Mutating an antibody Fv against a bacterial dockerin type I repeat-containing protein

Target sequence: MLNEKLTGANIQYQERIIGDVNADGALTISDVVLLQKWLLAVPDTQLADWKAADFNEDQTLNGFDLCQMRYALLKQEENAKQ

Starting Fv: VH: EVQLQQSGAELVKPGASVKLSCTASGFTYTIYNMHWVKQRPEQGLEWIGRITMGFGSAKYDPKFQGKATITADTSSNTAYLQLSSLTSEDTAVYYCARSNEIDYWGQGTTLTVSS VL: DIVLTQSQKFMSTSVGDRVSVTCKASQNGLYYLAWYQQKPGQSPKALIYSVSNRASGVPDRFTGSGSGTDFTLTISNVQSEDLAEYFCQQTYNGIGTFGGGTKLEIK

In silico complex, binder last:
């Protein structure tokens, strides 16, 4: 997969939350939507922190990362109930 | 604030196994990376592996395959490092550290392997 | 395996000086490069992540830079409390690696 549009991490937050590509401090459905738009090359779509979606740390974003992000959101909700 | 509290110092005999622990607190999210790092004075810092808390899967430096096993209990925010078949080369301080690009470190656990 | 080489094992400097600690990687394209400070008797502390971003609470006299295989931690206006060992670190394909470390002495 080509990640030619990748940019550097946003320095506004203290730590990277796994999946938090809009860098607002939380993993939510809006991050999943944003990554999906980016993978589909929707115009004017930018990831504030693409590294948050690089689940296997190969510095490439693809459908694997989208699947992993959806799984992470589900596990976050599951873990919060404990 | 984020805190990583590690288990106490261990003195063990060669050939034994040991299990070290690291408990994270001070935050509400549950998906994060926990790393284990070995430090011997002459050799600096060595990355052992990491586990993604909440997912439960771990990755290791090839040098520690078979030596180290990293597990976690997500409900207690605790990661574990098990070291097997201990030798004097395993004598070191072991650190846990949290996040995707390591940003919080535990206080370290001293392991001494001695006859 | 990716190797990080810090060719300078020891460096001496004086308060107020500018010093550069180098880290050379065995391959290009390492975006997850970080720098850590370890003062005597303490745990490591993050200084720089993602090549050039300062960690929270790190003074702006610490600057990370680099591209390709060559990375640098620059300490401007060195202070006596900067006496420490400095490590570069990277992650690629989920596997981390540390450089060998550079001990900075303050005259």

The Fv's heavy chain (HC) meets target Glu15 to Ile18, Glu57 and the helix bearing Tyr71, while its light chain (LC) lies mainly against Trp50 to Gln59. Binder residues always carry HC or LC; all others are the target's. Numbering runs sequentially along each chain. All structures and binding effects here are computed estimates, not measurements. Each mutant is compared with the parent sequence, the best design so far.

1. Is a mutant with tyrosine in place of LC Gly29 and tryptophan in place of LC Ser50 a stronger binder, a weaker one, or unchanged? Weaker, by prediction. LC Gly29 in CDR-L1 had a backbone hydrogen bond to Gln59, and LC Ser50 in CDR-L2 grazed Arg16 and Lys51. The mutant has no reliable placement; either ring might crowd the interface.

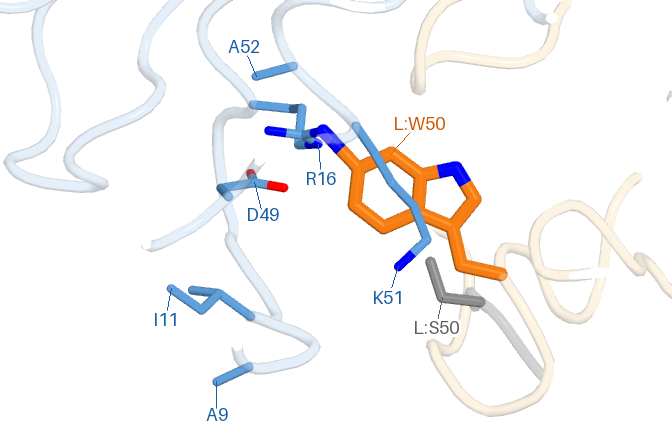
Tryptophan in place of LC Ser50 near Arg16 and Lys51, with the old side chain gray, the new one orange and target residues blue. The close-ups each come from a single predicted structure, whose polar contacts are dashed; the text goes by what most predictions agree on, which may be fewer bonds.

2. Does glutamate in place of LC Tyr31 weaken or strengthen the grip? It is predicted to strengthen it. This CDR-L1 position still rests against Trp50 and Gln59 and adds backbone hydrogen bonds to Lys51 and Gln59, while LC Ser50 and LC Gly94 also gain hydrogen bonds. A slimmer, acidic side chain may settle better beside positive Lys51. This becomes the parent sequence.

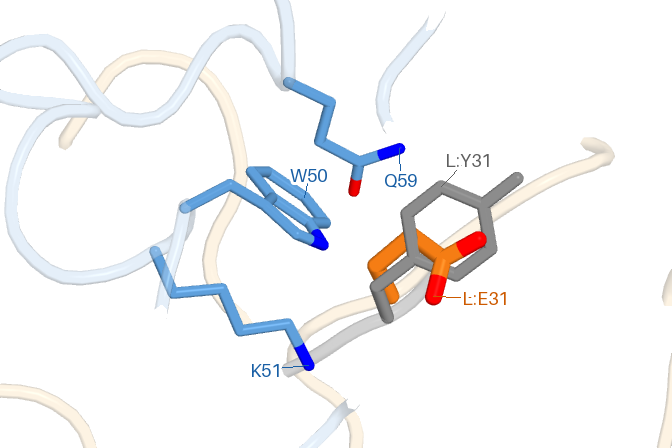
Glutamate in place of LC Tyr31, with Trp50, Lys51 and Gln59.

3. What happens to binding with leucine in place of HC Phe55 and lysine in place of HC Arg98? It likely goes up. In CDR-H2, leucine keeps the ring's contacts with Tyr71 and Ala72 and trades target Phe55 for Lys75. In CDR-H3, lysine preserves the salt bridge to Glu15. The contacts single out neither mutation, and both are kept.

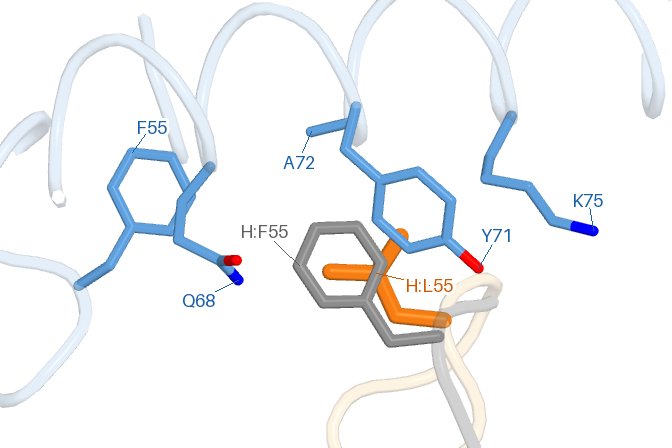
Leucine in place of HC Phe55, with target Phe55, Tyr71, Ala72 and Lys75.

4. Where does glutamate in place of LC Ser56 belong: stronger, weaker or no change? No real change is predicted. The CDR-L2 serine only brushed Gln14, and glutamate finds no lasting partner, suggesting a peripheral position. The parent sequence stays.

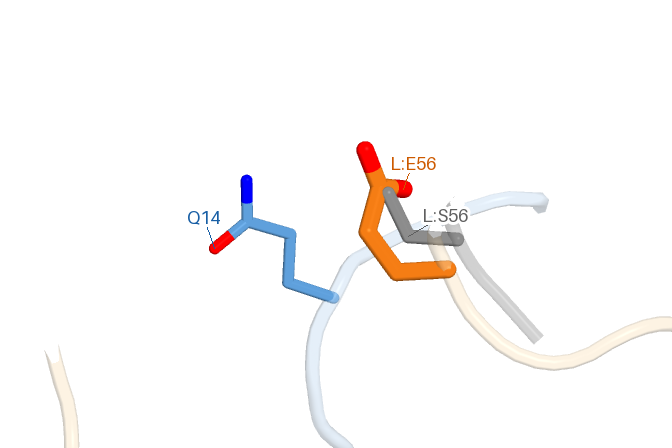
Glutamate in place of LC Ser56, with Gln14.

5. Does tryptophan in place of both HC Tyr32 and HC Leu55 loosen or tighten the hold? The modelled hold is far looser. HC Tyr32 in CDR-H1 skimmed Ile18, and HC Leu55 lay against Tyr71, Ala72 and Lys75. No dependable pose emerges, perhaps because one or both indoles are too bulky.

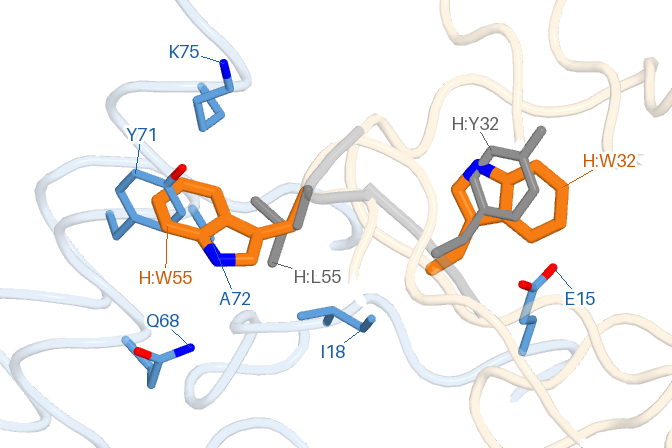
Tryptophan in place of HC Tyr32 and HC Leu55, laid onto the parent's pose, with Ile18, Tyr71, Ala72 and Lys75.

6. How does binding respond to leucine in place of HC Thr30 and histidine in place of LC Glu31? It likely goes down. In CDR-H1, leucine still touches Asn79 but lacks threonine's hydrogen-bonding hydroxyl. Histidine drops the negative charge and the backbone bond to Lys51, and LC Gly29 releases Gln59. Either mutation could be responsible.

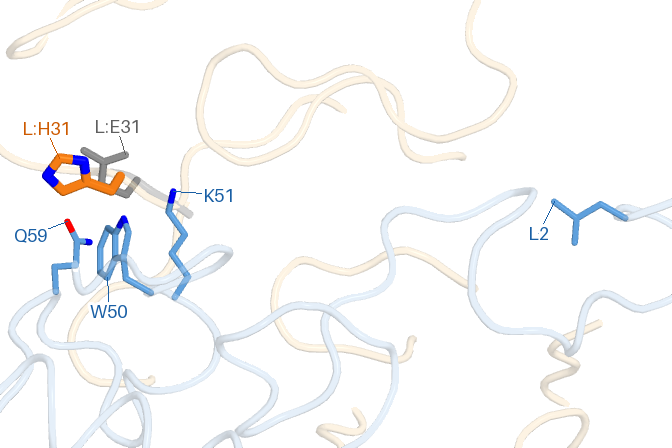
Histidine in place of LC Glu31, with Trp50, Lys51 and Gln59.

7. Stronger, weaker or unchanged: leucine in place of HC Arg50, with lysine in place of LC Ser50? Much weaker, by prediction. HC Arg50 in CDR-H2 formed a salt bridge with Glu57, and LC Ser50 hydrogen-bonded to Lys51. The mutant's placement is uncertain; losing the charge pair or setting lysine beside lysine could each hurt.

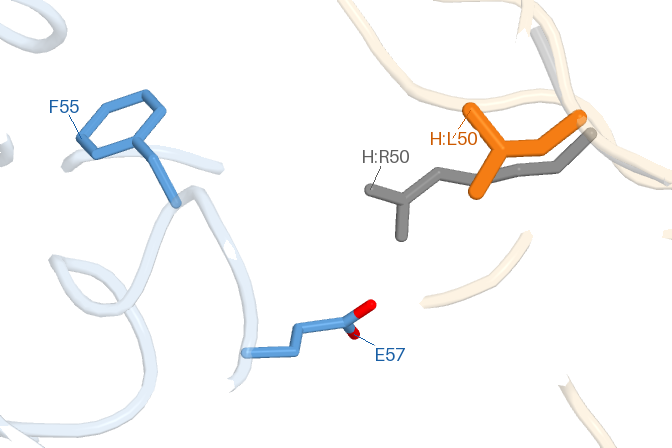
Leucine in place of HC Arg50, laid onto the parent's pose, with target Phe55 and Glu57.

8. Is the grip weakened or strengthened by isoleucine in place of LC Leu30 and asparagine in place of LC Tyr92? It is predicted to weaken greatly. LC Leu30 hardly reached Gln59, whereas LC Tyr92 in CDR-L3 covered Asp58 and Gln59. Losing that ring is a plausible cause, but the pair has no trustworthy pose and is not separated.

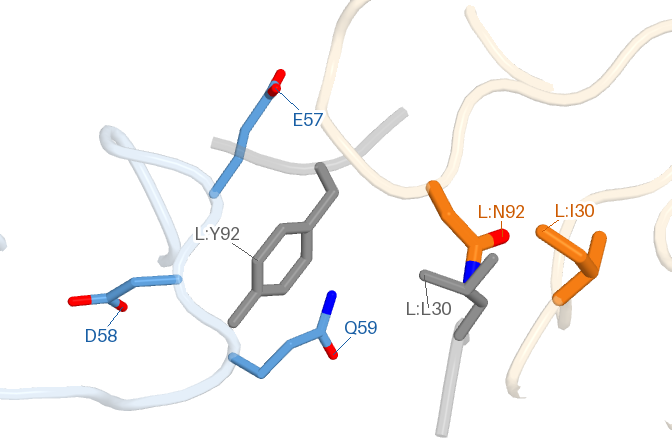
Isoleucine in place of LC Leu30 and asparagine in place of LC Tyr92, with Glu57, Asp58 and Gln59.

9. What happens to binding with leucine in place of HC Asp103? It likely falls. The CDR-H3 aspartate only grazed Gln14 and Glu15, and leucine makes no stable contact. Farther off, HC Asn100 gains a bond to Arg16 and LC Tyr32 loses packing against Asp54. Direct contacts explain little; aspartate may support the loop's shape.

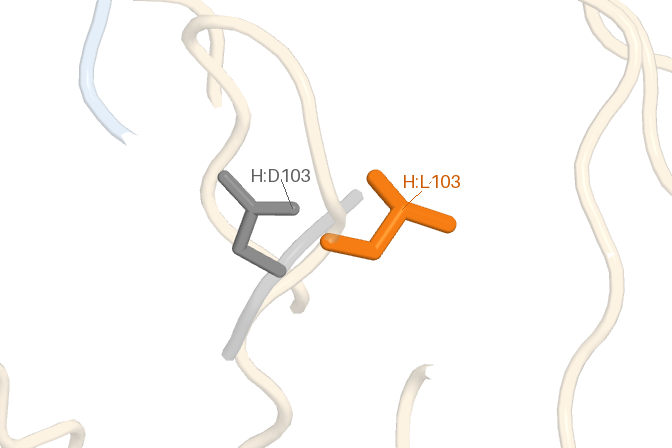
Leucine in place of HC Asp103, with the parent laid onto the new pose and no target residue near enough to draw.

10. Do leucine in place of LC Tyr49 and tryptophan in place of LC Tyr92 give a stronger binder, a weaker one, or no change? A stronger one is predicted. Framework LC Tyr49 skirted Ile11 to Tyr13, and leucine makes no firm contact here. Tryptophan covers Asp58 and Gln59 as tyrosine did, possibly helped by its broader face, though neither mutation is isolated. Both enter the parent sequence.

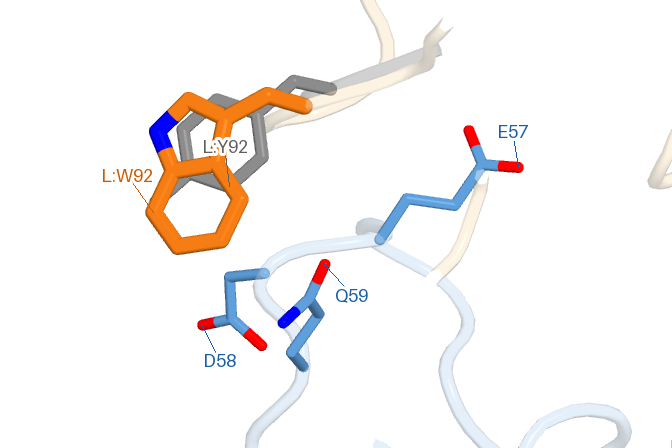
Tryptophan in place of LC Tyr92, with Glu57, Asp58 and Gln59.

11. Does leucine in place of LC Gly29 weaken or strengthen the grip? The computed grip weakens sharply. The backbone bond to Gln59 disappears, the pose shifts, and LC Glu31 loses Trp50 and its bond to Lys51. Together with the tyrosine in mutant 1, this suggests the loop needs glycine's small size or flexibility.

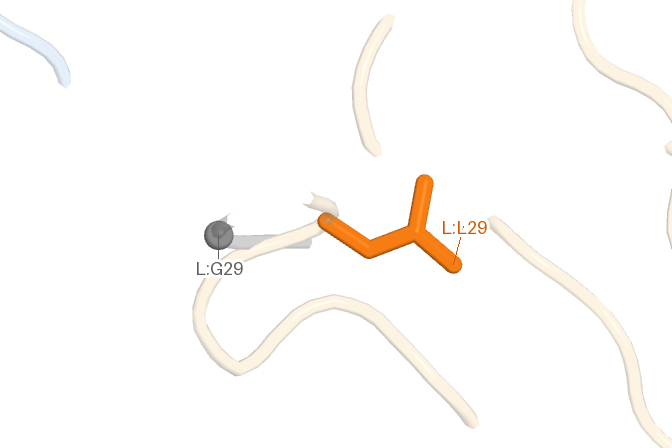
Leucine in place of LC Gly29, with the parent laid onto the new pose and no target residue within drawing range.

12. What does serine in place of LC Asn53 do to binding? It likely stays put. The CDR-L2 asparagine brushed Tyr13, and serine sits against it. HC Asp103 also reaches Tyr13 and LC Arg54 bonds to the Ile11 backbone, yet these additions bring no clear benefit. The parent sequence stands.

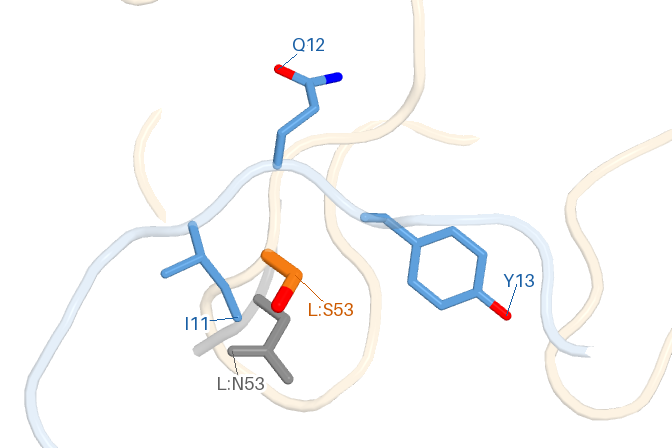
Serine in place of LC Asn53, with Ile11, Gln12 and Tyr13.

13. Which is it for glutamine in place of HC Asn100 and leucine in place of LC Asn53: stronger, weaker or unchanged? Stronger, by prediction. HC Asn100 in CDR-H3 lightly touched Arg16, Lys51 and Glu57; the longer glutamine hydrogen-bonds to the Lys51 backbone. Leucine, where asparagine grazed Tyr13, lays a hydrophobic surface against Ile11 and Tyr13. Either may help, and both carry forward.

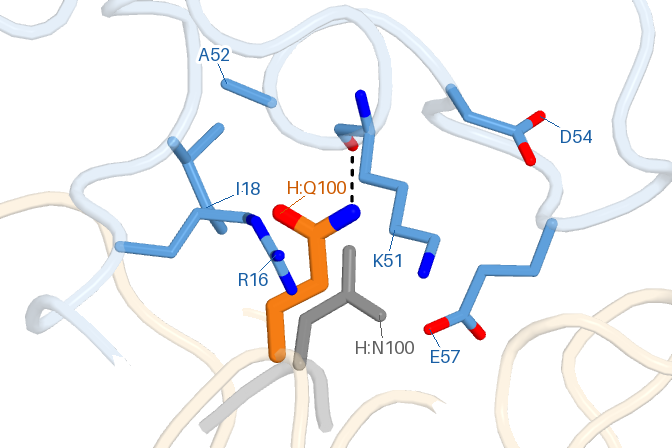
Glutamine in place of HC Asn100, with Arg16, Lys51 and Glu57.

14. Does tyrosine in place of HC Ser99 loosen or tighten the hold? It is expected to loosen it greatly. The CDR-H3 serine had no steady partner, while tyrosine presses against Arg16 and Ile17 and hydrogen-bonds to their backbone. These gains do not explain the drop; accommodating the ring may strain the loop.

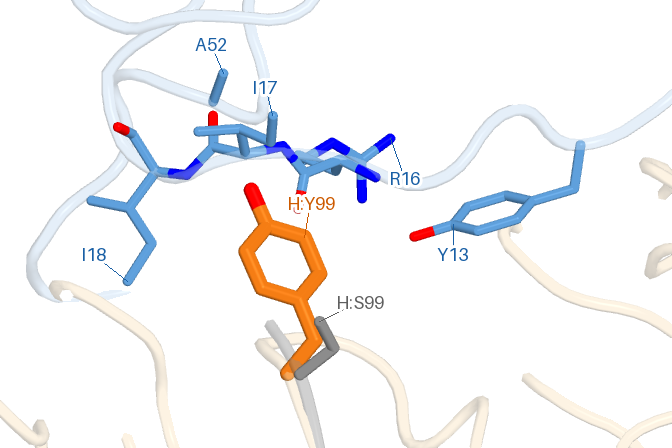
Tyrosine in place of HC Ser99, with Arg16, Ile17 and Ile18.

15. What happens to binding with arginine in place of HC Gln100? It likely goes down. Arginine keeps the bond to the Lys51 backbone and adds one to the Asp54 backbone, plus a salt bridge with Glu57. Contacts alone cannot account for this; a large positive group may be costly near Arg16 and Lys51.

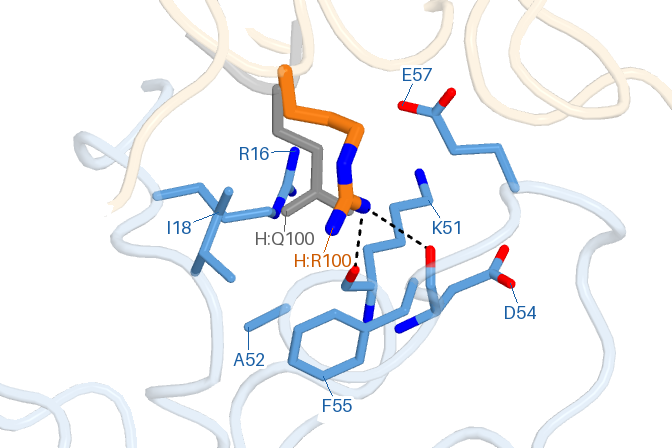
Arginine in place of HC Gln100, with Arg16, Lys51, Asp54 and Glu57.

The best design is mutant 13, which has a confidently modelled interface and is predicted to bind far better than the starting Fv: VH: EVQLQQSGAELVKPGASVKLSCTASGFTYTIYNMHWVKQRPEQGLEWIGRITMGLGSAKYDPKFQGKATITADTSSNTAYLQLSSLTSEDTAVYYCAKSQEIDYWGQGTTLTVSS VL: DIVLTQSQKFMSTSVGDRVSVTCKASQNGLEYLAWYQQKPGQSPKALILSVSLRASGVPDRFTGSGSGTDFTLTISNVQSEDLAEYFCQQTWNGIGTFGGGTKLEIK

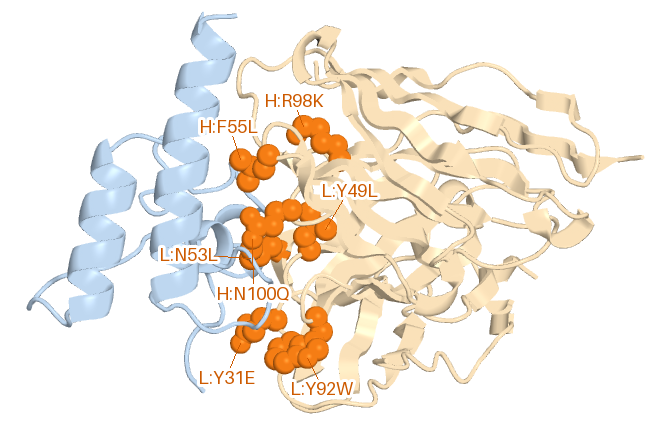
The final complex, with the target pale blue, the binder pale orange and side chains that differ from the start as orange spheres.

The predictions favor a light chain fitted closely to Trp50 through Gln59, with LC Gly29, acidic LC Glu31, aromatic LC Tyr32, small LC Ser50 and a large ring such as LC Trp92. On the heavy chain, HC Lys98 and HC Glu101 complement the charges of Glu15 and Arg16, HC Tyr29 covers Glu15 and Ile17, and polar HC Thr30 and HC Gln100 bond to Asn79 and the Lys51 backbone. Medium-sized hydrophobic side chains appear to suit HC 55, against Tyr71, Ala72 and Lys75, and LC 53, against Ile11 and Tyr13, although both arrived in paired mutations.

They disfavor bulk at LC 29 or HC 99, arginine at HC 100 and leucine at HC 103. Less certainly, they discourage removing HC Arg50, shrinking LC 92, or putting tryptophan at HC 32, HC 55 or LC 50. Extra contacts alone do not ensure better predicted binding.